Client: My target is a PadR family transcriptional regulator from Diaphorobacter. Where does my 87-residue minibinder sit on it?

Target sequence: MEDEFGGGGGRDERGARRGGRDEHGGHGGRGGRRERLFESGDLKVLILHLLAQQEPRHGYEIIKAIGQLAGDDYSPSPGAIYPTLTFLEETGSIAIVDPQDARKRYVITDEGRKELAAQASAADRTLKRLQMHQLRSREQRPAELVRATENLRTSLRLKLGDAGANADRELLEKIAAILDRAAVDIGRL

Starting binder: MSRREEIREEFFRFLEEQMRRGQLSPEDIEDLIDQLFEFMDRRGLGEVPDDVADKIISYLRRLEASDEPQDPSEPLRYIIRILKGEV

The two are predicted to dock like this:
Amino acid sequence: MEDEFGGGGGRDERGARRGGRDEHGGHGGRGGRRERLFESGDLKVLILHLLAQQEPRHGYEIIKAIGQLAGDDYSPSPGAIYPTLTFLEETGSIAIVDPQDARKRYVITDEGRKELAAQASAADRTLKRLQMHQLRSREQRPAELVRATENLRTSLRLKLGDAGANADRELLEKIAAILDRAAVDIGRL
Amino acid sequence: MSRREEIREEFFRFLEEQMRRGQLSPEDIEDLIDQLFEFMDRRGLGEVPDDVADKIISYLRRLEASDEPQDPSEPLRYIIRILKGEV
């Protein structure tokens, strides 16, 4: 009956019961409902998979790899990724290569490989879900928005170069203000 | 009364404040709580000793009093280490 509230769209007034899920086991879901990209535990298995494919990796490289799998418009939140890396490290499934480096690099351990093998079906389901999200994202992207976001990306790259977080603070604040204003203006449409 | 549920409530309150500050999404909160409680279950902590629970709850309340946004990774690491008996 009540739909799961989708992303940034405004919620109607009586949204207090939004936490419940619509029917889940039936065929042909009730229109418009979007699946969550990750279920509990999926992220842990995905991280193990990525490290088994290529190690060592920094946390930001893991975030980037997940975004590439899910589609250009998606990036997992650091609020999900870094605590999950903490769990995997503290449970012995991954390890830090050089603990003295400020930016940690991770490798999968033998215990992590055993866990990944035990969870092979979960890994496969998660990868397929990301692939389907990528395909749907491509098909639903209006050409005008693709063009505009590419122009923005190019402008940011040209202005910031390779400096990233080392760029001039005042420049970064000005760019952030422009982006914040665009988000407000879009939300007012 | 369960010490696990007290930990759940205090951890949820901490995470909810980080969400209000823009650090987490509602989905992040659910995932972090599930991960912590799965870890506790795997260690056989159906009940948490009072001294362990007191350490965790006191820590979370100190974080709650802080006015600074916080990355939940380090509080989570500290809680895990308390549960492991390492602090």

Consultant: The binder's second and fourth helices lie against a mostly helical site, running from target Gly79 to Thr91 and flanked by Arg36, Lys44 and Ser77. The structures and the shifts in binding are all computed, not measured.

Client: What happens if binder serine 25 goes to leucine and leucine 32 to isoleucine?

Consultant: Predicted affinity increases, and this becomes the working design. Loop residue 25, previously without a steady partner, grazes target Ser77, while residue 32 still rests on target Pro83. Binder Asp28 and Gln35 gain packing against target Gly79 and Thr84, respectively. Neither change can be credited alone.

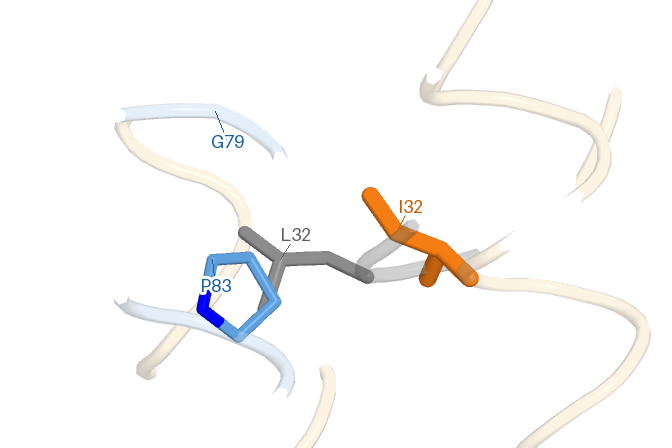
Leucine 32 to isoleucine near target Gly79 and Pro83, with the old side chain gray, the new one orange and target residues blue. Only one of the repeated predictions is pictured each time, with dashes for its possible hydrogen bonds; only those that persist from model to model count as bonds in the text.

Client: What about aspartate 28 to asparagine with lysine 84 to tyrosine?

Consultant: That variant scores far below the working design. Asn28 keeps the hydrogen bond to target Ser77. Tyr84, however, only brushes target Glu90 and Thr91, losing lysine's salt bridge to Glu90 and hydrogen bond to its backbone. That loss is the likelier cause, though the pairing leaves it uncertain.

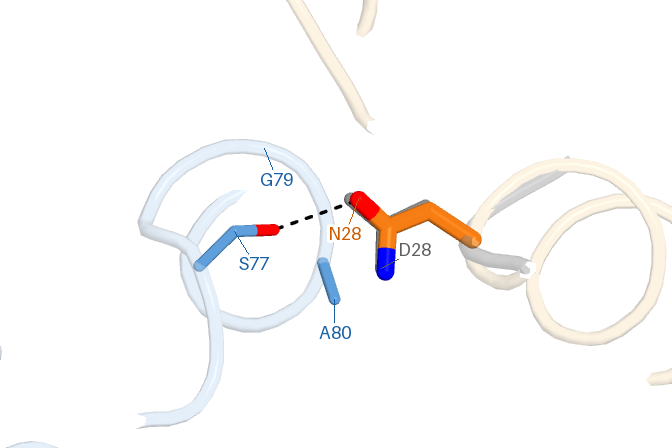
Aspartate 28 to asparagine, beside target Ser77, Gly79 and Ala80.

Client: And serine 73 to alanine?

Consultant: It is predicted to bind more weakly. This fourth-helix serine skims target Tyr82, Pro83 and Thr86; alanine settles against the first two as the binder shifts. Perhaps the hydroxyl matters, since it bonds to that tyrosine's backbone in the starting design.

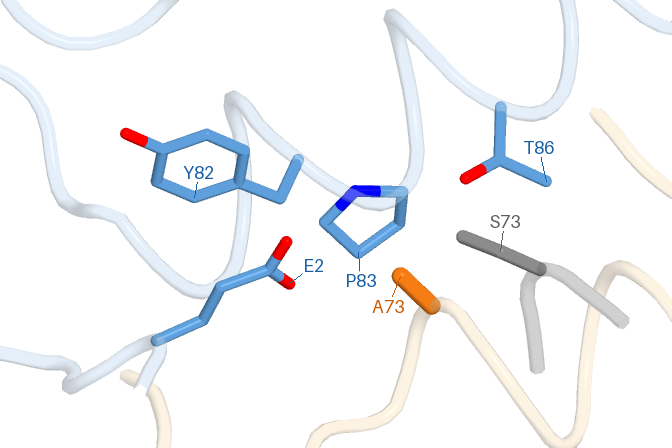
Serine 73 to alanine, with target Tyr82, Pro83 and Thr86.

Client: How about glutamate 30 to tyrosine plus leucine 76 to alanine?

Consultant: Predicted affinity decreases sharply, and no reliable arrangement of the complex emerges. Glu30 scarcely reaches target Arg36, whereas Leu76 lies against target Pro83. Shrinking the leucine may remove important hydrophobic packing, but the tyrosine could also contribute.

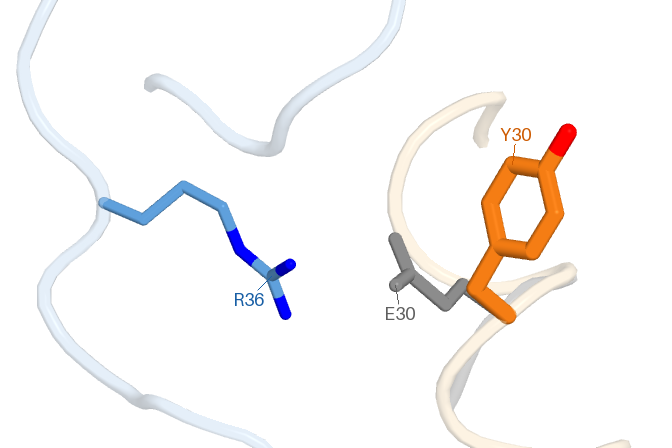
Glutamate 30 to tyrosine, overlaid on the working design's pose near target Arg36.

Client: What does proline 75 to alanine do?

Consultant: It is predicted to boost binding and is carried forward. Neither residue steadily contacts the target, so the effect is presumably indirect, perhaps through a more regular fourth helix. In the shifted pose, binder Glu38 and Arg42 meet target Phe87, and binder Glu74 pairs with target Lys104. Binder Asp34 and Ile80 let go of target Ser40 and Phe87, respectively.

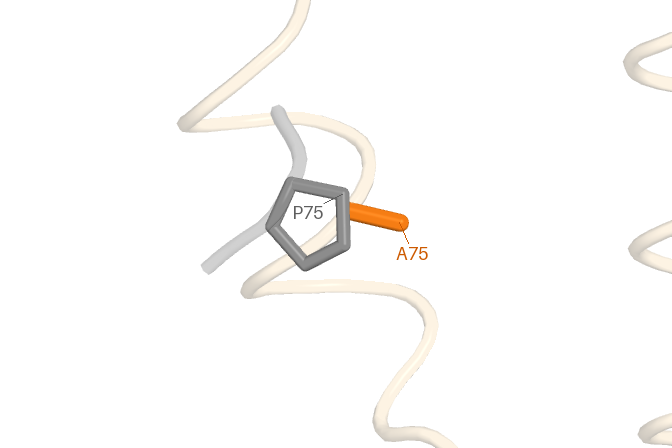
Proline 75 to alanine, with no target residue close enough to draw.

Client: And aspartate 31 to lysine?

Consultant: This change is predicted to diminish binding. The second-helix aspartate forms a salt bridge with target Arg36 and touches Ser40, while lysine merely grazes target Phe38 and Ala80. Reversing the charge probably sacrifices a useful attraction.

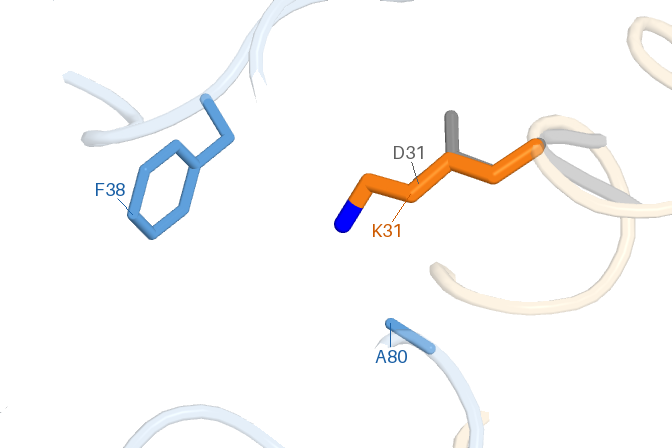
Aspartate 31 to lysine, near target Phe38 and Ala80.

Client: How does serine 73 to tyrosine fare?

Consultant: It scores far below the working design. Serine now fits against target Tyr82 and Pro83, but with tyrosine the binder cannot be placed with confidence. The ring may be too bulky for that space.

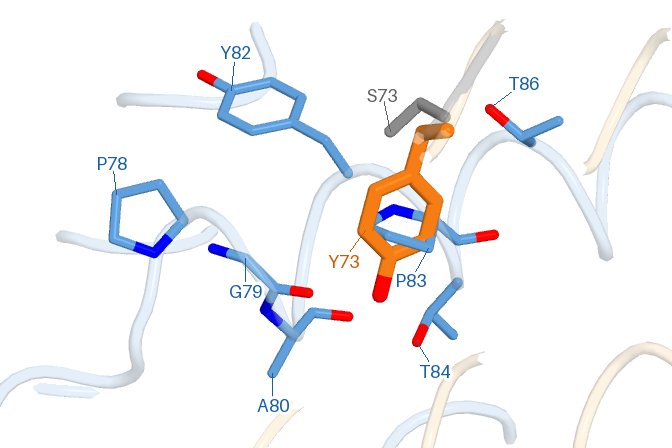
Serine 73 to tyrosine, overlaid on the working design's pose by target Tyr82, Pro83 and Thr86.

Client: What about arginine 77 to glutamate?

Consultant: Predicted affinity decreases greatly, leaving the pose uncertain. From the fourth helix, arginine lies against target Thr86 and forms salt bridges with Glu89 and Glu90. Glutamate would likely be repelled by that acidic patch.

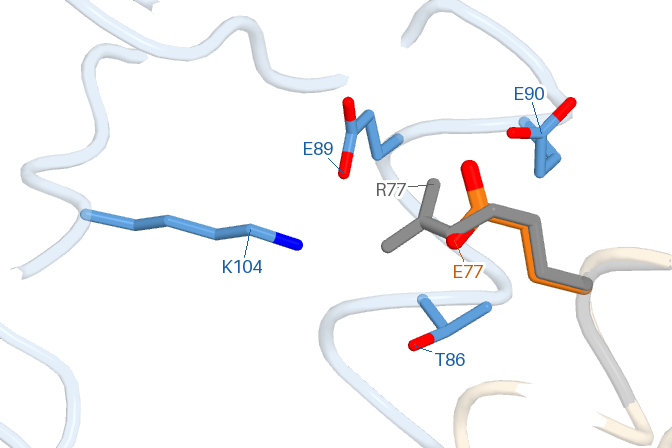
Arginine 77 to glutamate, overlaid on the working design's pose by target Thr86, Glu89, Glu90 and Lys104.

Client: And serine 73 to histidine?

Consultant: It is predicted to bind much more weakly. Serine's fit against target Tyr82 and Pro83 gives way to no dependable pose. As with tyrosine, crowding is plausible, although the alanine result suggests smallness alone is not enough.

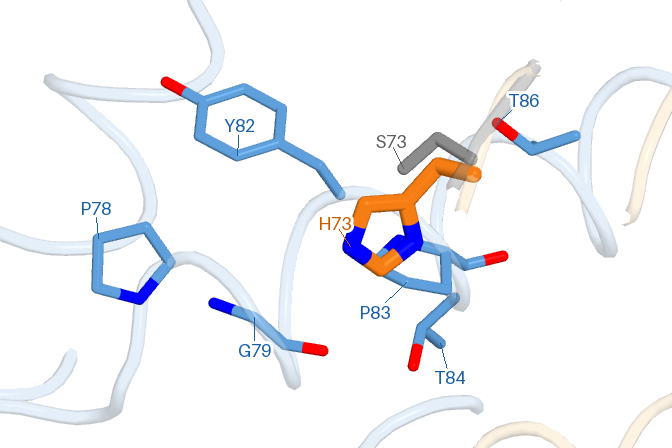
Serine 73 to histidine, overlaid on the working design's pose by target Tyr82, Pro83 and Thr86.

Client: Suppose glutamate 27 goes to threonine and glutamine 35 to lysine?

Consultant: Predicted affinity is about the same, so the working design stays. Thr27 gives up a faint contact with target Arg36. Lys35, long and polar like glutamine, keeps the hydrogen bond to target Thr84 and the packing against Thr84 and Phe87.

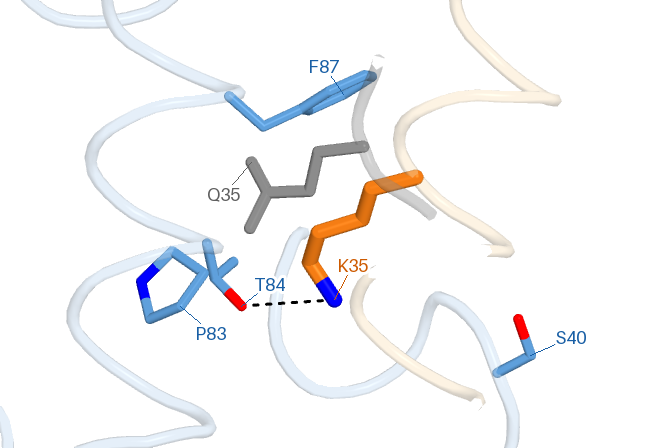
Glutamine 35 to lysine, with target Ser40, Pro83, Thr84 and Phe87.

Client: What of glutamate 27 to lysine with aspartate 28 to serine?

Consultant: Together they are predicted to diminish binding severely, with no trustworthy pose. Glu27 sits at the edge of target Arg36, and Asp28 hydrogen-bonds to target Ser77. Lysine might repel the arginine and serine might miss that bond, but their effects cannot be separated.

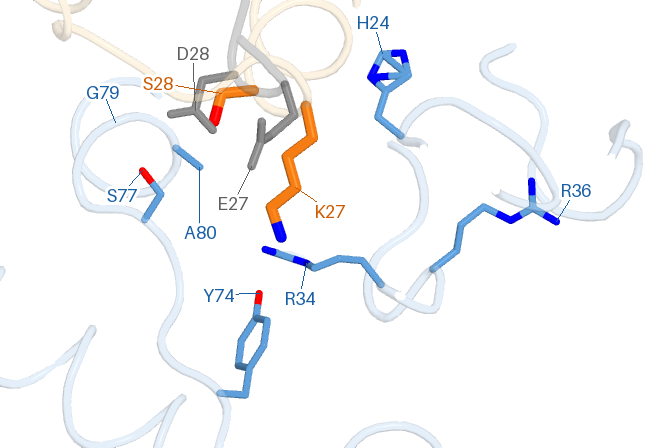
Glutamate 27 to lysine and aspartate 28 to serine, near target Arg36, Ser77, Gly79 and Ala80.

Client: And glutamate 38 to glycine?

Consultant: Predicted affinity decreases. Glutamate makes a salt bridge with target Lys44 and leans on Phe87; glycine does neither, and may also loosen the second helix.

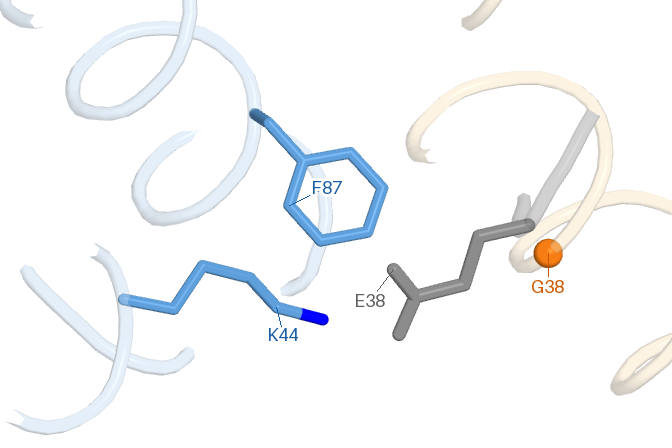
Glutamate 38 to glycine, beside target Lys44 and Phe87.

Client: How about glutamine 35 to leucine?

Consultant: This variant is predicted to bind more tightly and becomes the working design. Leucine forfeits the hydrogen bond to target Thr84 but still nestles against Thr84 and Phe87, and adds target Lys44 and Pro83. A hydrophobic side chain seems to suit this largely nonpolar surface. Binder Asp34 also regains its hydrogen bond to target Ser40, while binder Glu74 parts from target Lys104.

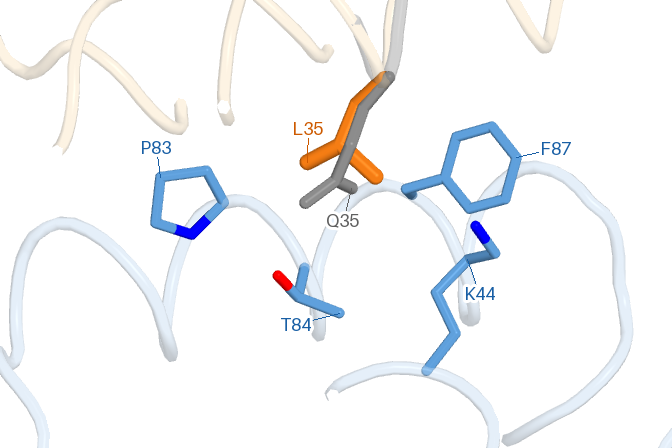
Glutamine 35 to leucine, among target Lys44, Pro83, Thr84 and Phe87.

Client: What does glutamate 30 to glycine do?

Consultant: It scores about level with the working design and is not kept. Neither side chain has a lasting target contact here, which may explain the tolerance.

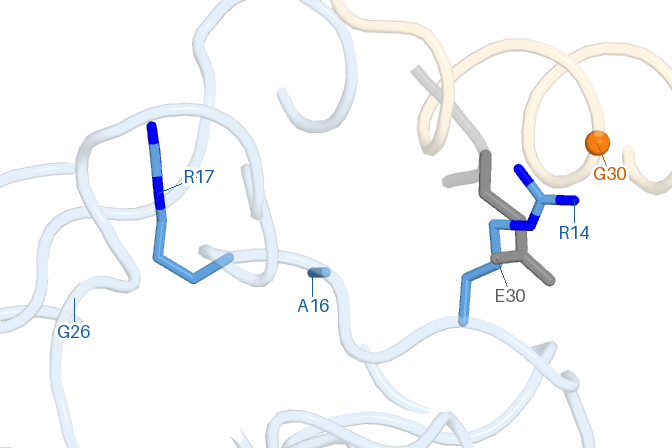
Glutamate 30 to glycine, with target Arg14, Ala16, Arg17 and Gly26.

Client: And lysine 84 to leucine?

Consultant: That is predicted to diminish binding. Leucine hardly reaches target Glu90, losing both the salt bridge and the backbone hydrogen bond, and the shifted second helix sheds some packing on target Pro83 and Phe87. Like the earlier Tyr84 variant, this suggests a positive charge is useful here.

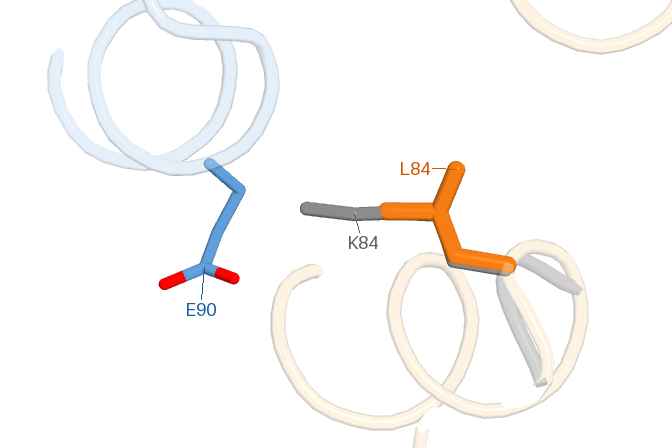
Lysine 84 to leucine, beside target Glu90.

Client: What about glutamate 27 to aspartate?

Consultant: Predicted affinity holds roughly steady, and the working design stands. The shorter acid loses only a glancing contact with target Arg36, which apparently contributes little.

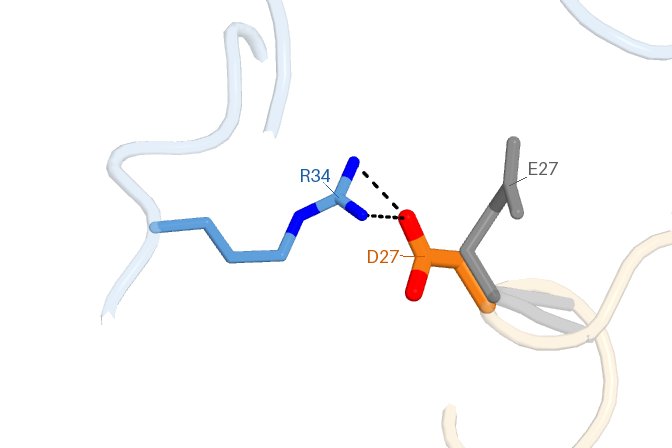
Glutamate 27 to aspartate, near target Arg34.

Client: And aspartate 31 to glutamate?

Consultant: It is predicted to bind about as tightly and is not adopted. The salt bridge with target Arg36 gives way to light contacts with target Ser40, Gly41, Leu43, Ala80 and Thr84. Given the lysine result, negative charge may matter more than that particular bridge.

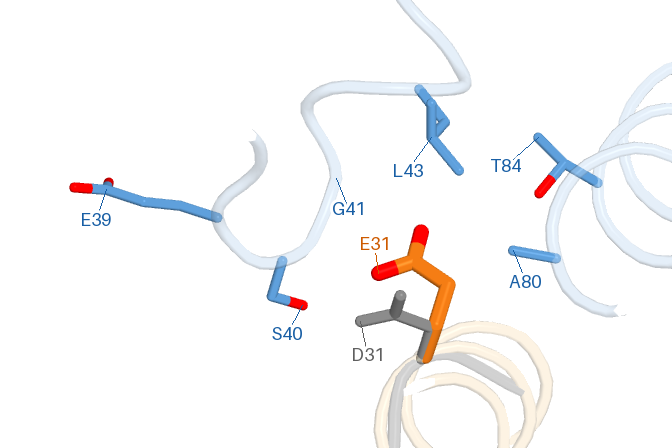
Aspartate 31 to glutamate, with target Ser40, Gly41, Leu43, Ala80 and Thr84.

Client: Which design comes out best overall?

Consultant: The one combining serine 25 to leucine, leucine 32 to isoleucine, glutamine 35 to leucine and proline 75 to alanine. It scores far above the start, with a confidently predicted interface.

Its sequence: MSRREEIREEFFRFLEEQMRRGQLLPEDIEDIIDLLFEFMDRRGLGEVPDDVADKIISYLRRLEASDEPQDPSEALRYIIRILKGEV

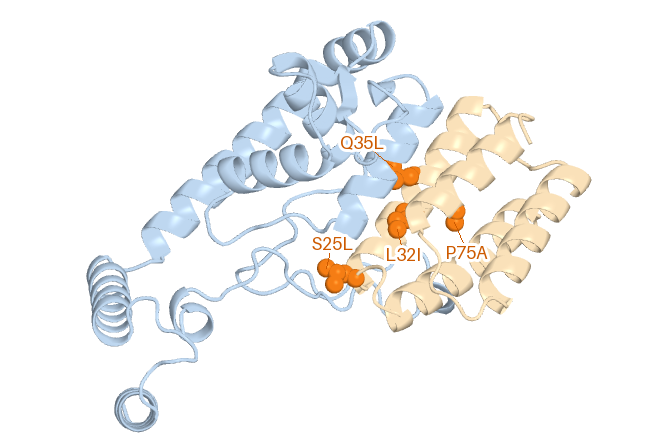
The whole final complex, with the target pale blue, the binder pale orange and side chains that differ from the start as orange spheres.

Client: So what does this target want from a binder?

Consultant: The predictions favor a hydrophobic center, with binder Ile32, Leu35, Leu76 and Ile80 covering target Pro83 and Phe87. On one side, they favor positive charges at binder Arg77, Arg81 and Lys84, facing the acidic patch around target Glu90. On the other, they favor acids, with binder Asp28, Asp31 and Glu38 meeting target Ser77, Arg36 and Lys44, respectively.

Elsewhere on the binder, serine is preferred at 73 and alanine over proline at 75, while 27 and 30 tolerate some variation. The predictions argue against rings at 73, reversed charges at 31 or 77, glycine at 38 and uncharged replacements at 84.